The target was a putative pterin-4-alpha-carbinolamine dehydratase from unclassified Actinomycetota.

Target sequence: MATPLTPAQRAEFLAAHPAWSPAGEALERTIEFGDFAEAMAFVNRVALTAQALDHHPDIDIRGRRVTLGLITHSVGGLSAHDRTLAEAIDGFLAGKDPSVQAPP

Starting nanobody, numbered sequentially along the chain: QVQLVESGGSLVQPGGSLRLSCAASGRTSSIIFMGWFRQAPGKEREFVAAIISSDGRINYADSAKGRFTLSRDNTKNTVYLQMNSLKPDDTAVYYCAALVILPGRGYGDSDYYWGQGTQVTVSS

Folding the sequences together gives this model.
Amino acid sequence: MATPLTPAQRAEFLAAHPAWSPAGEALERTIEFGDFAEAMAFVNRVALTAQALDHHPDIDIRGRRVTLGLITHSVGGLSAHDRTLAEAIDGFLAGKDPSVQAPP
Amino acid sequence: QVQLVESGGSLVQPGGSLRLSCAASGRTSSIIFMGWFRQAPGKEREFVAAIISSDGRINYADSAKGRFTLSRDNTKNTVYLQMNSLKPDDTAVYYCAALVILPGRGYGDSDYYWGQGTQVTVSS
């Protein structure tokens, strides 16, 4: 059973990961890719990672725009699993943030 | 940088067993998980099993549960996939993979590192 982040841990995570926005008890991040193929390559990479971590985000794909939602439903909020997945996702995008090339 | 070397792929009969191994070298302290993926002809690469570096937790794909066992040596640089009760549907190239996250400098590079693949064929 996942343990929910404390309010202090949640605040600390949000401060360290400014690309993620609160959405109720969840976190969201939206990324606009250069084209659909790039968006799908990113989504597939996230999917492989979610399977390996056994923790899956909500994924909304609208053409080249992808919105990821992170929440641990069993605790009604964020857990360490969400933190790990968010860190992996941020890492995929960090070298490709606004001053760099399209994501893998 | 992380380098991965796999071995152990072979031709076996249905019901047989194989043990795959993957040794990691280089900057292994940055590995978030290490594990196995596979790709059959005409299919997308799919997850098989992985071990999470931070807590040693092991996750399996549904297709592997009960038949495959992932383990790690004491140095945490080598993982093994013991595959039992093999079926023709397990035929694929098996890839060792490590996900690396490089914290720190805003535009640090995080990526998958892949081995070259080892062929597993389950056929009479």
């Amino acid at each position: 059973m996942a343990t929910p982040l404390t309010p202090a841990q949640r605040a600390e995570f949000l401060a360290a990961h400014p690309a993620w926005s609160p959405a109720g008890e969840a976190l969201e991040r939206t990324i606009e890719f250069g084209d659909f193929a790039e968006a799908m390559a990113f989504v597939n990479r996230v999917a492989l990672t979610a399977q390996a971590l056994d923790h899956h985000p909500d994924i909304d794909i609208r053409g080249r725009r992808v919105t990821l939602g992170l929440i641990t439903h069993s605790v009604g909020g964020l857990s360490a699993h969400d933190r790990t997945l968010a860190e992996a996702i941020d890492g995929f995008l960090a070298g490709k943030d606004p001053s760099v090339q399209a994501p893998p | 940088q992380v380098q991965l070397v796999e071995s152990g792929g072979s031709l076996v009969q249905p019901g047989g067993s194989l043990r795959l191994s993957c040794a990691a070298s280089g900057r292994t302290s940055s590995i978030i998980f290490m594990g196995w993926f596979r790709q059959a002809p005409g299919k997308e690469r799919e997850f098989v099993a992985a071990i999470i570096s931070s807590d040693g937790r092991i996750n399996y794909a549904d297709s592997a549960k009960g038949r495959f066992t992932l383990s790690r040596d004491n140095t945490k640089n080598t993982v093994y996939l013991q595959m039992n009760s093999l079926k023709p549907d397990d035929t694929a190239v098996y890839y060792c993979a490590a996900l690396v996250i490089l914290p720190g400098r805003g535009y640090g590079d995080s990526d998958y590192y892949w081995g070259q693949g080892t062929q597993v064929t389950v056929s009479s």

Every structure and binding outcome here was computed rather than measured.

## Trial 1: Ser110

We begin with Ser110 to Val, in the binder's CDR3. The serine touched target Gly91 and made a backbone hydrogen bond to Arg45. The variant was predicted to bind about as well as the parent sequence, which stayed in place. Valine packed against target Ala88, Gly91 and Phe92 and bonded to Gly91's backbone, but binder contacts with Arg45 were lost, perhaps cancelling the gain.

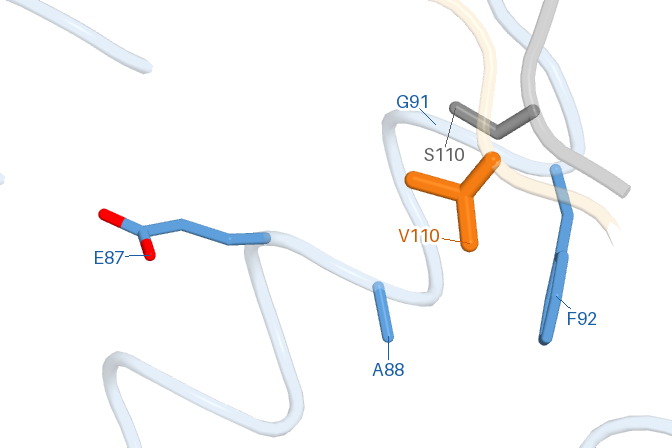
Ser110 to Val, with the old side chain gray, the new one orange, and target Glu87, Ala88, Gly91 and Phe92 blue. Dashes in these pictures mark polar contacts in a single prediction; the discussion ignores those that don't recur across predictions.

## Trial 2: Leu99

Next came Leu99 to His, where the CDR3 leucine rested on target Phe92. As a result, predicted affinity fell sharply. No reliable pose emerged; a polar ring may suit this greasy spot poorly.

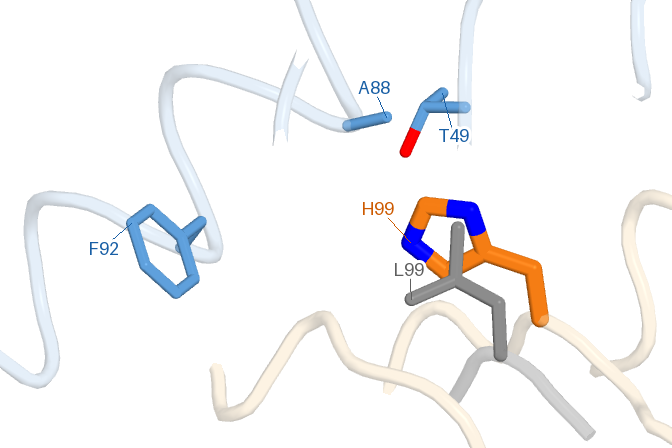
Leu99 to His, near target Thr49, Ala88 and Phe92.

## Trial 3: Ile52

Ile52 to Ser replaced a CDR2 side chain that lay against target Leu53. Seemingly, the variant's modelled affinity was lower than the parent's. Serine held no lasting contact and the binder shifted, suggesting that Leu53 needed a hydrophobic partner.

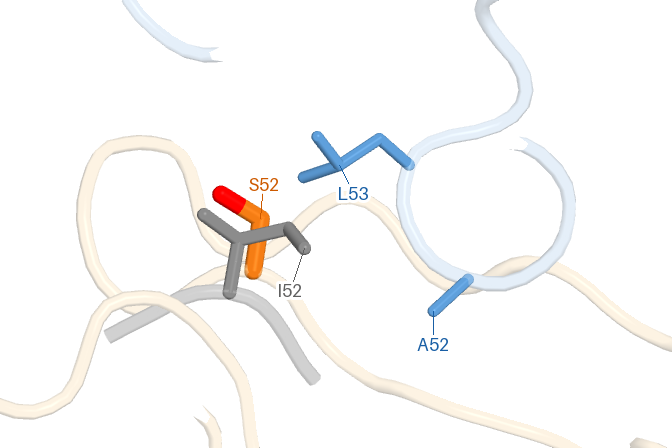
Ile52 to Ser, near target Ala52 and Leu53.

## Trial 4: Asn59

Asn59 to Trp changed a CDR2 residue that hydrogen-bonded to target Ala52's backbone and touched Asp54. In silico, affinity declined steeply. The complex could not be placed with confidence, and tryptophan probably could not reproduce asparagine's compact bond.

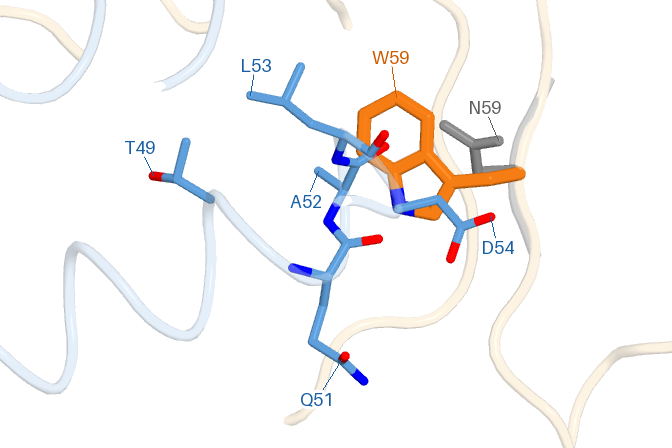
Asn59 to Trp, laid onto the parent's pose beside target Gln51, Ala52 and Asp54.

## Trial 5: Leu99, Gly106 and Tyr112

Three CDR3 mutations came together: Leu99 to Glu, Gly106 to Leu and Tyr112 to Asp. Leu99 met target Phe92, Gly106 grazed Ala94, and Tyr112 packed against Arg45 and Phe92 while hydrogen-bonding to Thr49. The predicted effect was much weaker binding. No dependable pose remained. Two acids beside Phe92 could be costly, though no single mutation can be blamed.

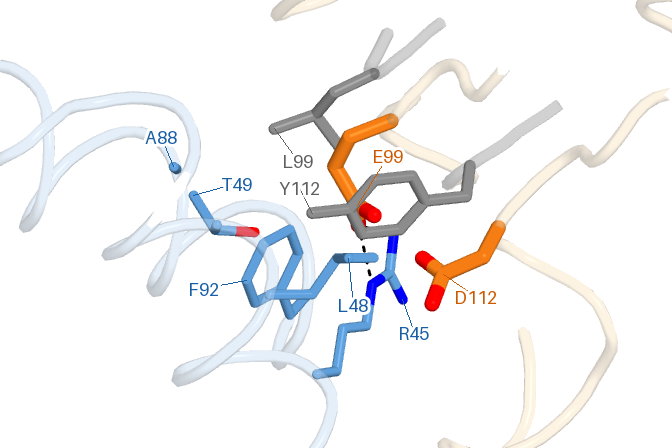
Tyr112 to Asp and Leu99 to Glu, near target Arg45, Thr49 and Phe92.

## Trial 6: Asn59

Asn59 to Arg revisited the residue bonded to target Ala52's backbone. The short version: worse predicted binding. Arginine formed a salt bridge with target Asp54 and bonded to Gln51's backbone instead. Apparently, neither these nor some extra packing elsewhere made up for the original bond.

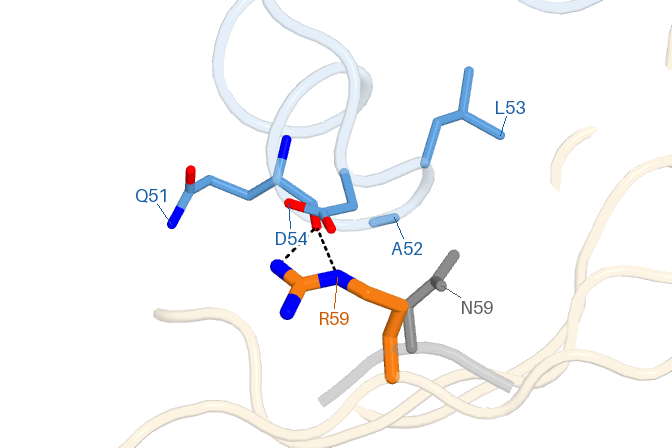
Asn59 to Arg, near target Gln51, Ala52 and Asp54.

## Trial 7: Tyr112

Tyr112 to Ala removed the ring that reached target Arg45, Thr49 and Phe92. Against this target, the variant was predicted to be a far worse binder than the parent. Its placement was uncertain, plausibly because a methyl group left too much hydrophobic surface uncovered.

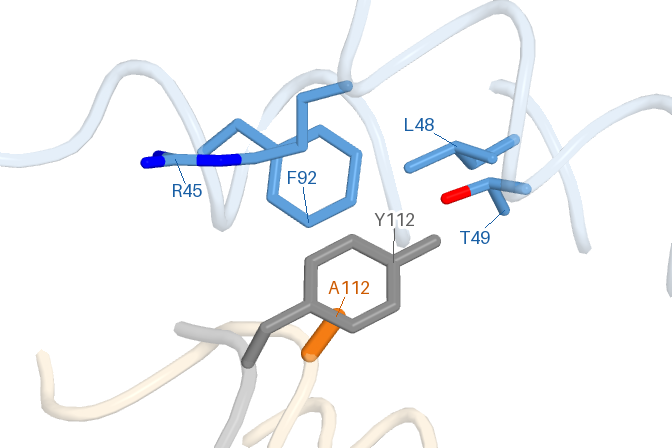
Tyr112 to Ala, near target Arg45, Thr49 and Phe92.

## Trial 8: Asn59

Asn59 to Met put a flexible, nonpolar chain where the amide had met target Ala52 and Asp54. As a result, computed affinity dropped heavily. There was no trustworthy pose, consistent with methionine's inability to donate the side-chain hydrogen bond.

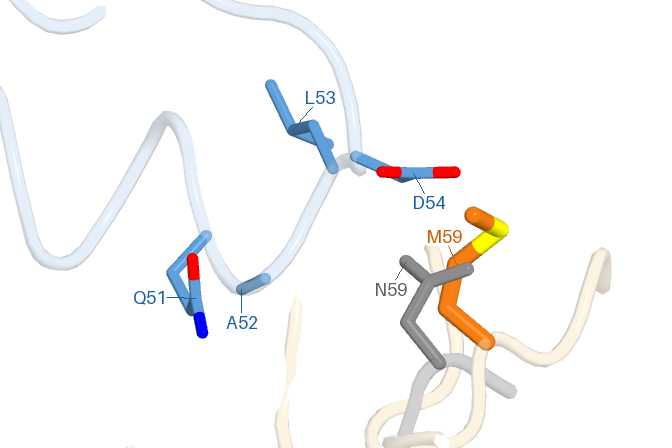
Asn59 to Met, near target Ala52, Leu53 and Asp54.

## Trial 9: Arg57

Arg57 to Tyr altered a CDR2 residue that hydrogen-bonded to target Leu53's backbone. The variant's predicted affinity appeared lower than the parent's. Tyrosine only brushed target Met1 and His81, and binder Tyr112 lost its packing on Arg45. The ring may have been a poor substitute for a long, flexible donor.

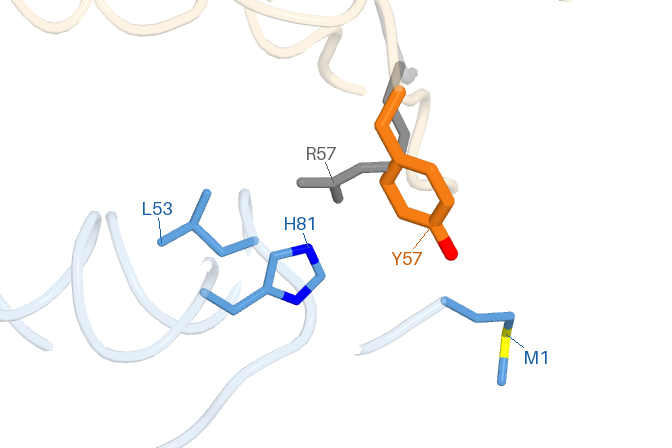
Arg57 to Tyr, near target Met1, Leu53 and His81.

## Trial 10: Gly108, Ser110 and Asp111

With the starting sequence still the parent, CDR3 received Gly108 to Ser, Ser110 to Thr and Asp111 to Gly. Gly108 had no stable contact, Ser110 met target Arg45 and Gly91, and Asp111 formed a salt bridge with Arg45. In silico, affinity improved, and this became the parent sequence.

Ser108 stayed clear of the target, Thr110 kept Gly91, and Gly111 skimmed Phe92. The pose shifted, bringing binder Phe33 against target Leu53 and binder Tyr107 against target Asp90 and Gly91. That packing may have outweighed the lost bonds to Arg45, but the credit belongs to the set.

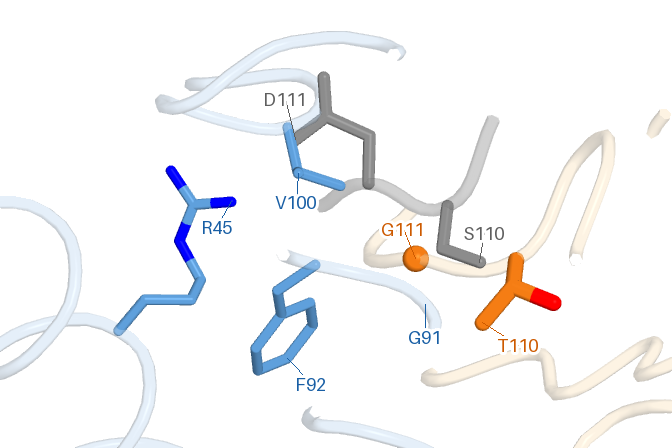
Ser110 to Thr and Asp111 to Gly, near target Arg45, Gly91 and Phe92.

## Trial 11: Ile32, Tyr107 and Thr110

This trial combined Ile32 to Thr in CDR1 with Tyr107 to Ala and Thr110 to Asp in CDR3. Ile32 grazed target Thr84, Tyr107 covered Asp90, Gly91 and Ala94, and Thr110 touched Gly91. The expected effect was weaker binding. Thr32 remained peripheral, Ala107 lost hold of the target, and Asp110 scarcely reached Gly91. Reduced CDR3 packing is a plausible cause, though the mutations were not separated.

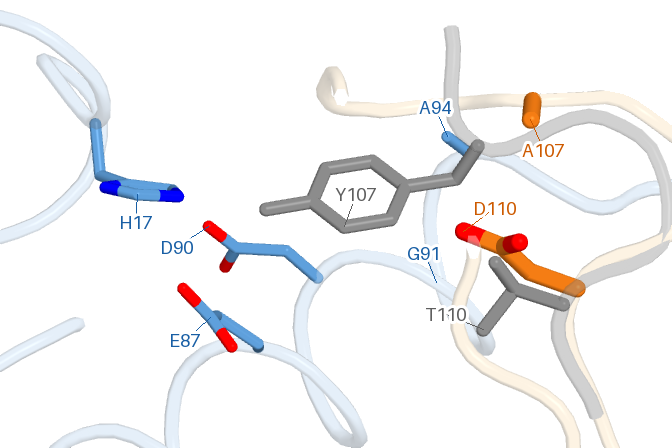
Tyr107 to Ala and Thr110 to Asp, near target Asp90, Gly91 and Ala94.

## Trial 12: Asn59

Asn59 to Arg returned on the current parent, where asparagine still met target Ala52's backbone and Asp54. In short: much worse predicted binding. The salt bridge to Asp54 formed again, this time without any backbone bond, which may explain the larger penalty.

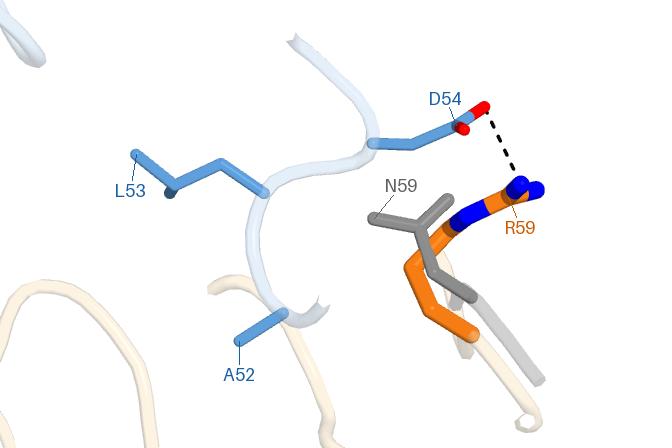
Asn59 to Arg, near target Ala52, Leu53 and Asp54.

## Trial 13: Arg57

For Arg57 to Trp, the arginine now only skirted target Met1, Leu53, Asp54 and His81. The variant was modelled as a far worse binder than the parent. Tryptophan packed against target Leu53 and Asp54, but binder Phe33 lost Leu53. The bulky ring may have disturbed a better arrangement, though the contacts hardly explain so large a drop.

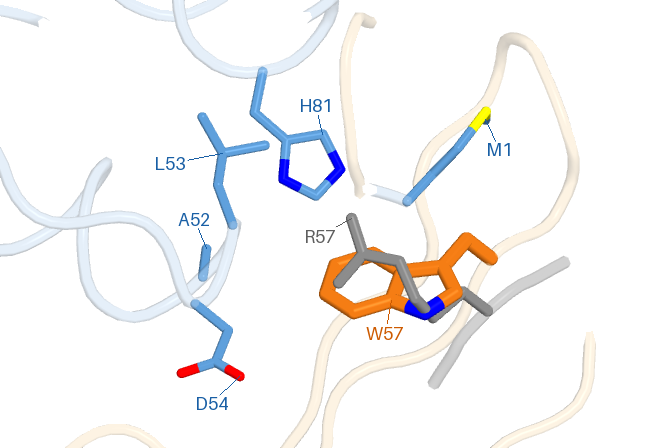
Arg57 to Trp, near target Leu53, Asp54 and His81.

## Trial 14: Phe33, Ala50 and Ser108

Here the mutations were Phe33 to Asp in CDR1, Ala50 to Gly in CDR2 and Ser108 to Glu in CDR3. Phe33 covered target Ala52 and Leu53, Ala50 touched Ala52, and Ser108 had no regular partner. As a result of the three, predicted affinity plunged. No convincing pose was found, perhaps because together they stripped nonpolar cover from target Ala52 and Leu53.

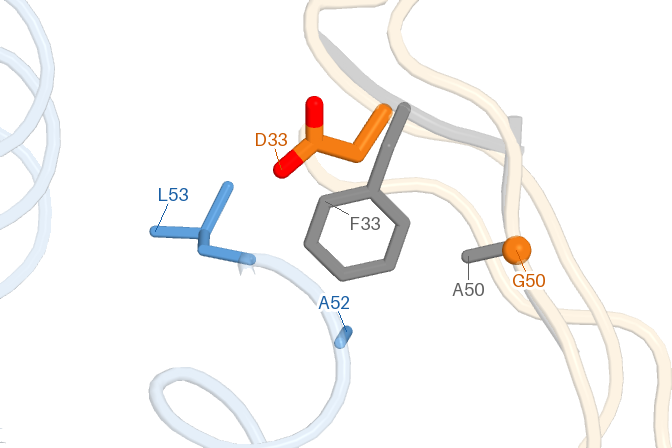
Phe33 to Asp and Ala50 to Gly, laid onto the parent's pose beside target Ala52 and Leu53.

## Trial 15: Ile32

Ile32 to Val shortened a CDR1 side chain that just reached target Thr84. Seemingly, computed affinity was higher, and the variant became the parent sequence. Valine only grazed target Leu53 and Thr84, but binder Ile101 gained packing against Thr84. The benefit may have been indirect, with the smaller residue letting CDR3 settle.

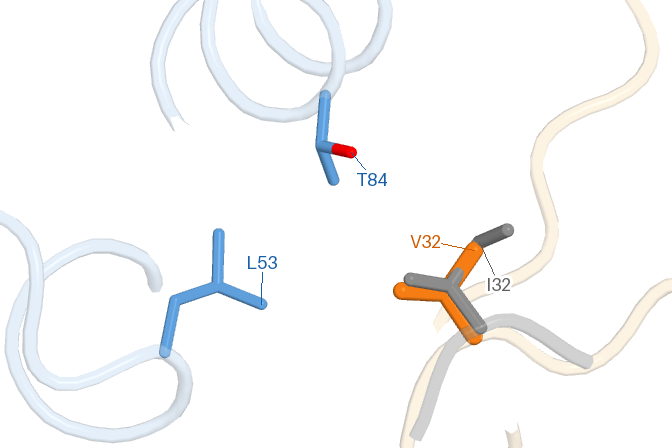
Ile32 to Val, near target Leu53 and Thr84.

## Trial 16: Ile101

Ile101 to Leu moved a branch in the CDR3 side chain lying on target Thr84, Glu87 and Ala88. In silico, affinity declined. Leucine kept all three partners, while binder Tyr107 traded a hydrogen bond to target His17 for one to Asp90 and gained Ala94. Side-chain shape may have mattered, but the contacts give no clear reason.

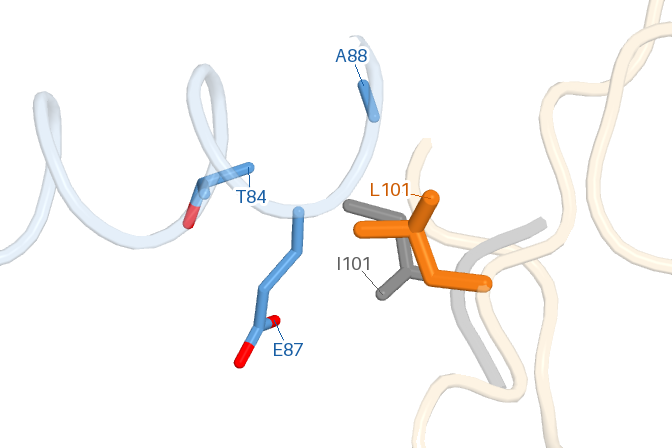
Ile101 to Leu, near target Thr84, Glu87 and Ala88.

## Trial 17: Tyr112

Tyr112 to Leu replaced the ring that packed against target Arg45 and Phe92 and hydrogen-bonded to Thr49. The predicted effect was stronger binding, and this became the parent sequence. Leucine kept only Phe92; binder Leu99 lost that partner, while framework Trp114 gained target Leu48. Given the alanine result, this position seemed to need hydrophobic bulk more than hydrogen bonds.

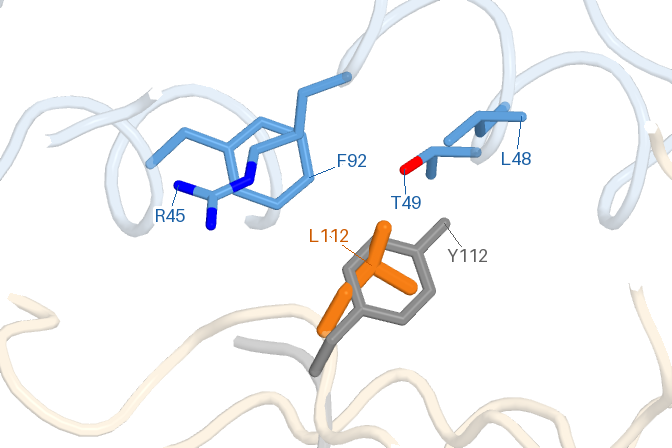
Tyr112 to Leu, near target Arg45, Thr49 and Phe92.

## Trial 18: Gly106, Ser108 and Leu112

CDR3 took Gly106 to Ile, Ser108 to Thr and Leu112 to Ile. The first two residues brushed target Ala94, and Leu112 rested on Phe92. The short version: binding was expected to worsen. Ile112 kept Phe92, but Ile106 and Thr108 made no steady contact. Despite gains elsewhere, binder Tyr107 lost packing on target His17 and its hold on Glu87, so the branched residues may together have reshaped the loop.

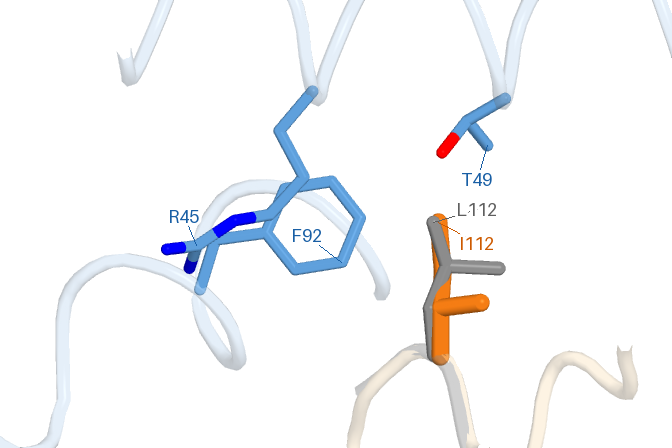
Leu112 to Ile, near target Arg45, Thr49 and Phe92.

## What this target wants

The best design came from trial 17 and carried Ile32 to Val, Gly108 to Ser, Ser110 to Thr, Asp111 to Gly and Tyr112 to Leu. It had a confidently modelled interface and was predicted to bind far better than the start.

Final sequence: QVQLVESGGSLVQPGGSLRLSCAASGRTSSIVFMGWFRQAPGKEREFVAAIISSDGRINYADSAKGRFTLSRDNTKNTVYLQMNSLKPDDTAVYYCAALVILPGRGYSDTGLYWGQGTQVTVSS

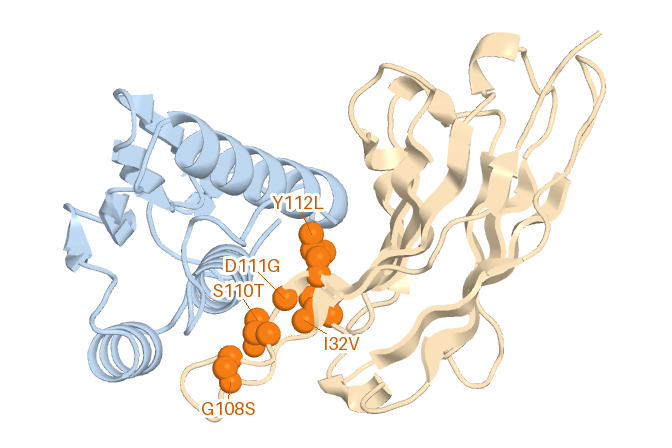
The final complex, with the target pale blue, the binder pale orange and the changed side chains as orange spheres.

The predictions favored hydrophobic cover for the target helix running from Leu48 to Leu53, supplied by binder Phe33, Ala50 and Ile52 and framework Phe37, Phe47 and Trp114. Beside that patch, they favored a small polar Asn59 bonding to target Ala52's backbone.

Along the target helix from Thr84 to Phe92, they favored aliphatic side chains in CDR3: Leu99 on Ala88, Ile101 on Thr84 and Glu87, and Leu112 on Phe92. Binder Thr110 rested on target Gly91, and Tyr107 added packing and hydrogen bonds to target His17 and Glu87. At the edge, valine beat isoleucine at binder position 32.

The changes to avoid, by these predictions, were replacing Asn59 with longer side chains, putting aromatics at binder position 57, and making the main hydrophobic contacts tiny or polar. Salt bridges were a poor guide: the one to target Arg45 was dispensable, and both variants that gained one to Asp54 were predicted to bind worse.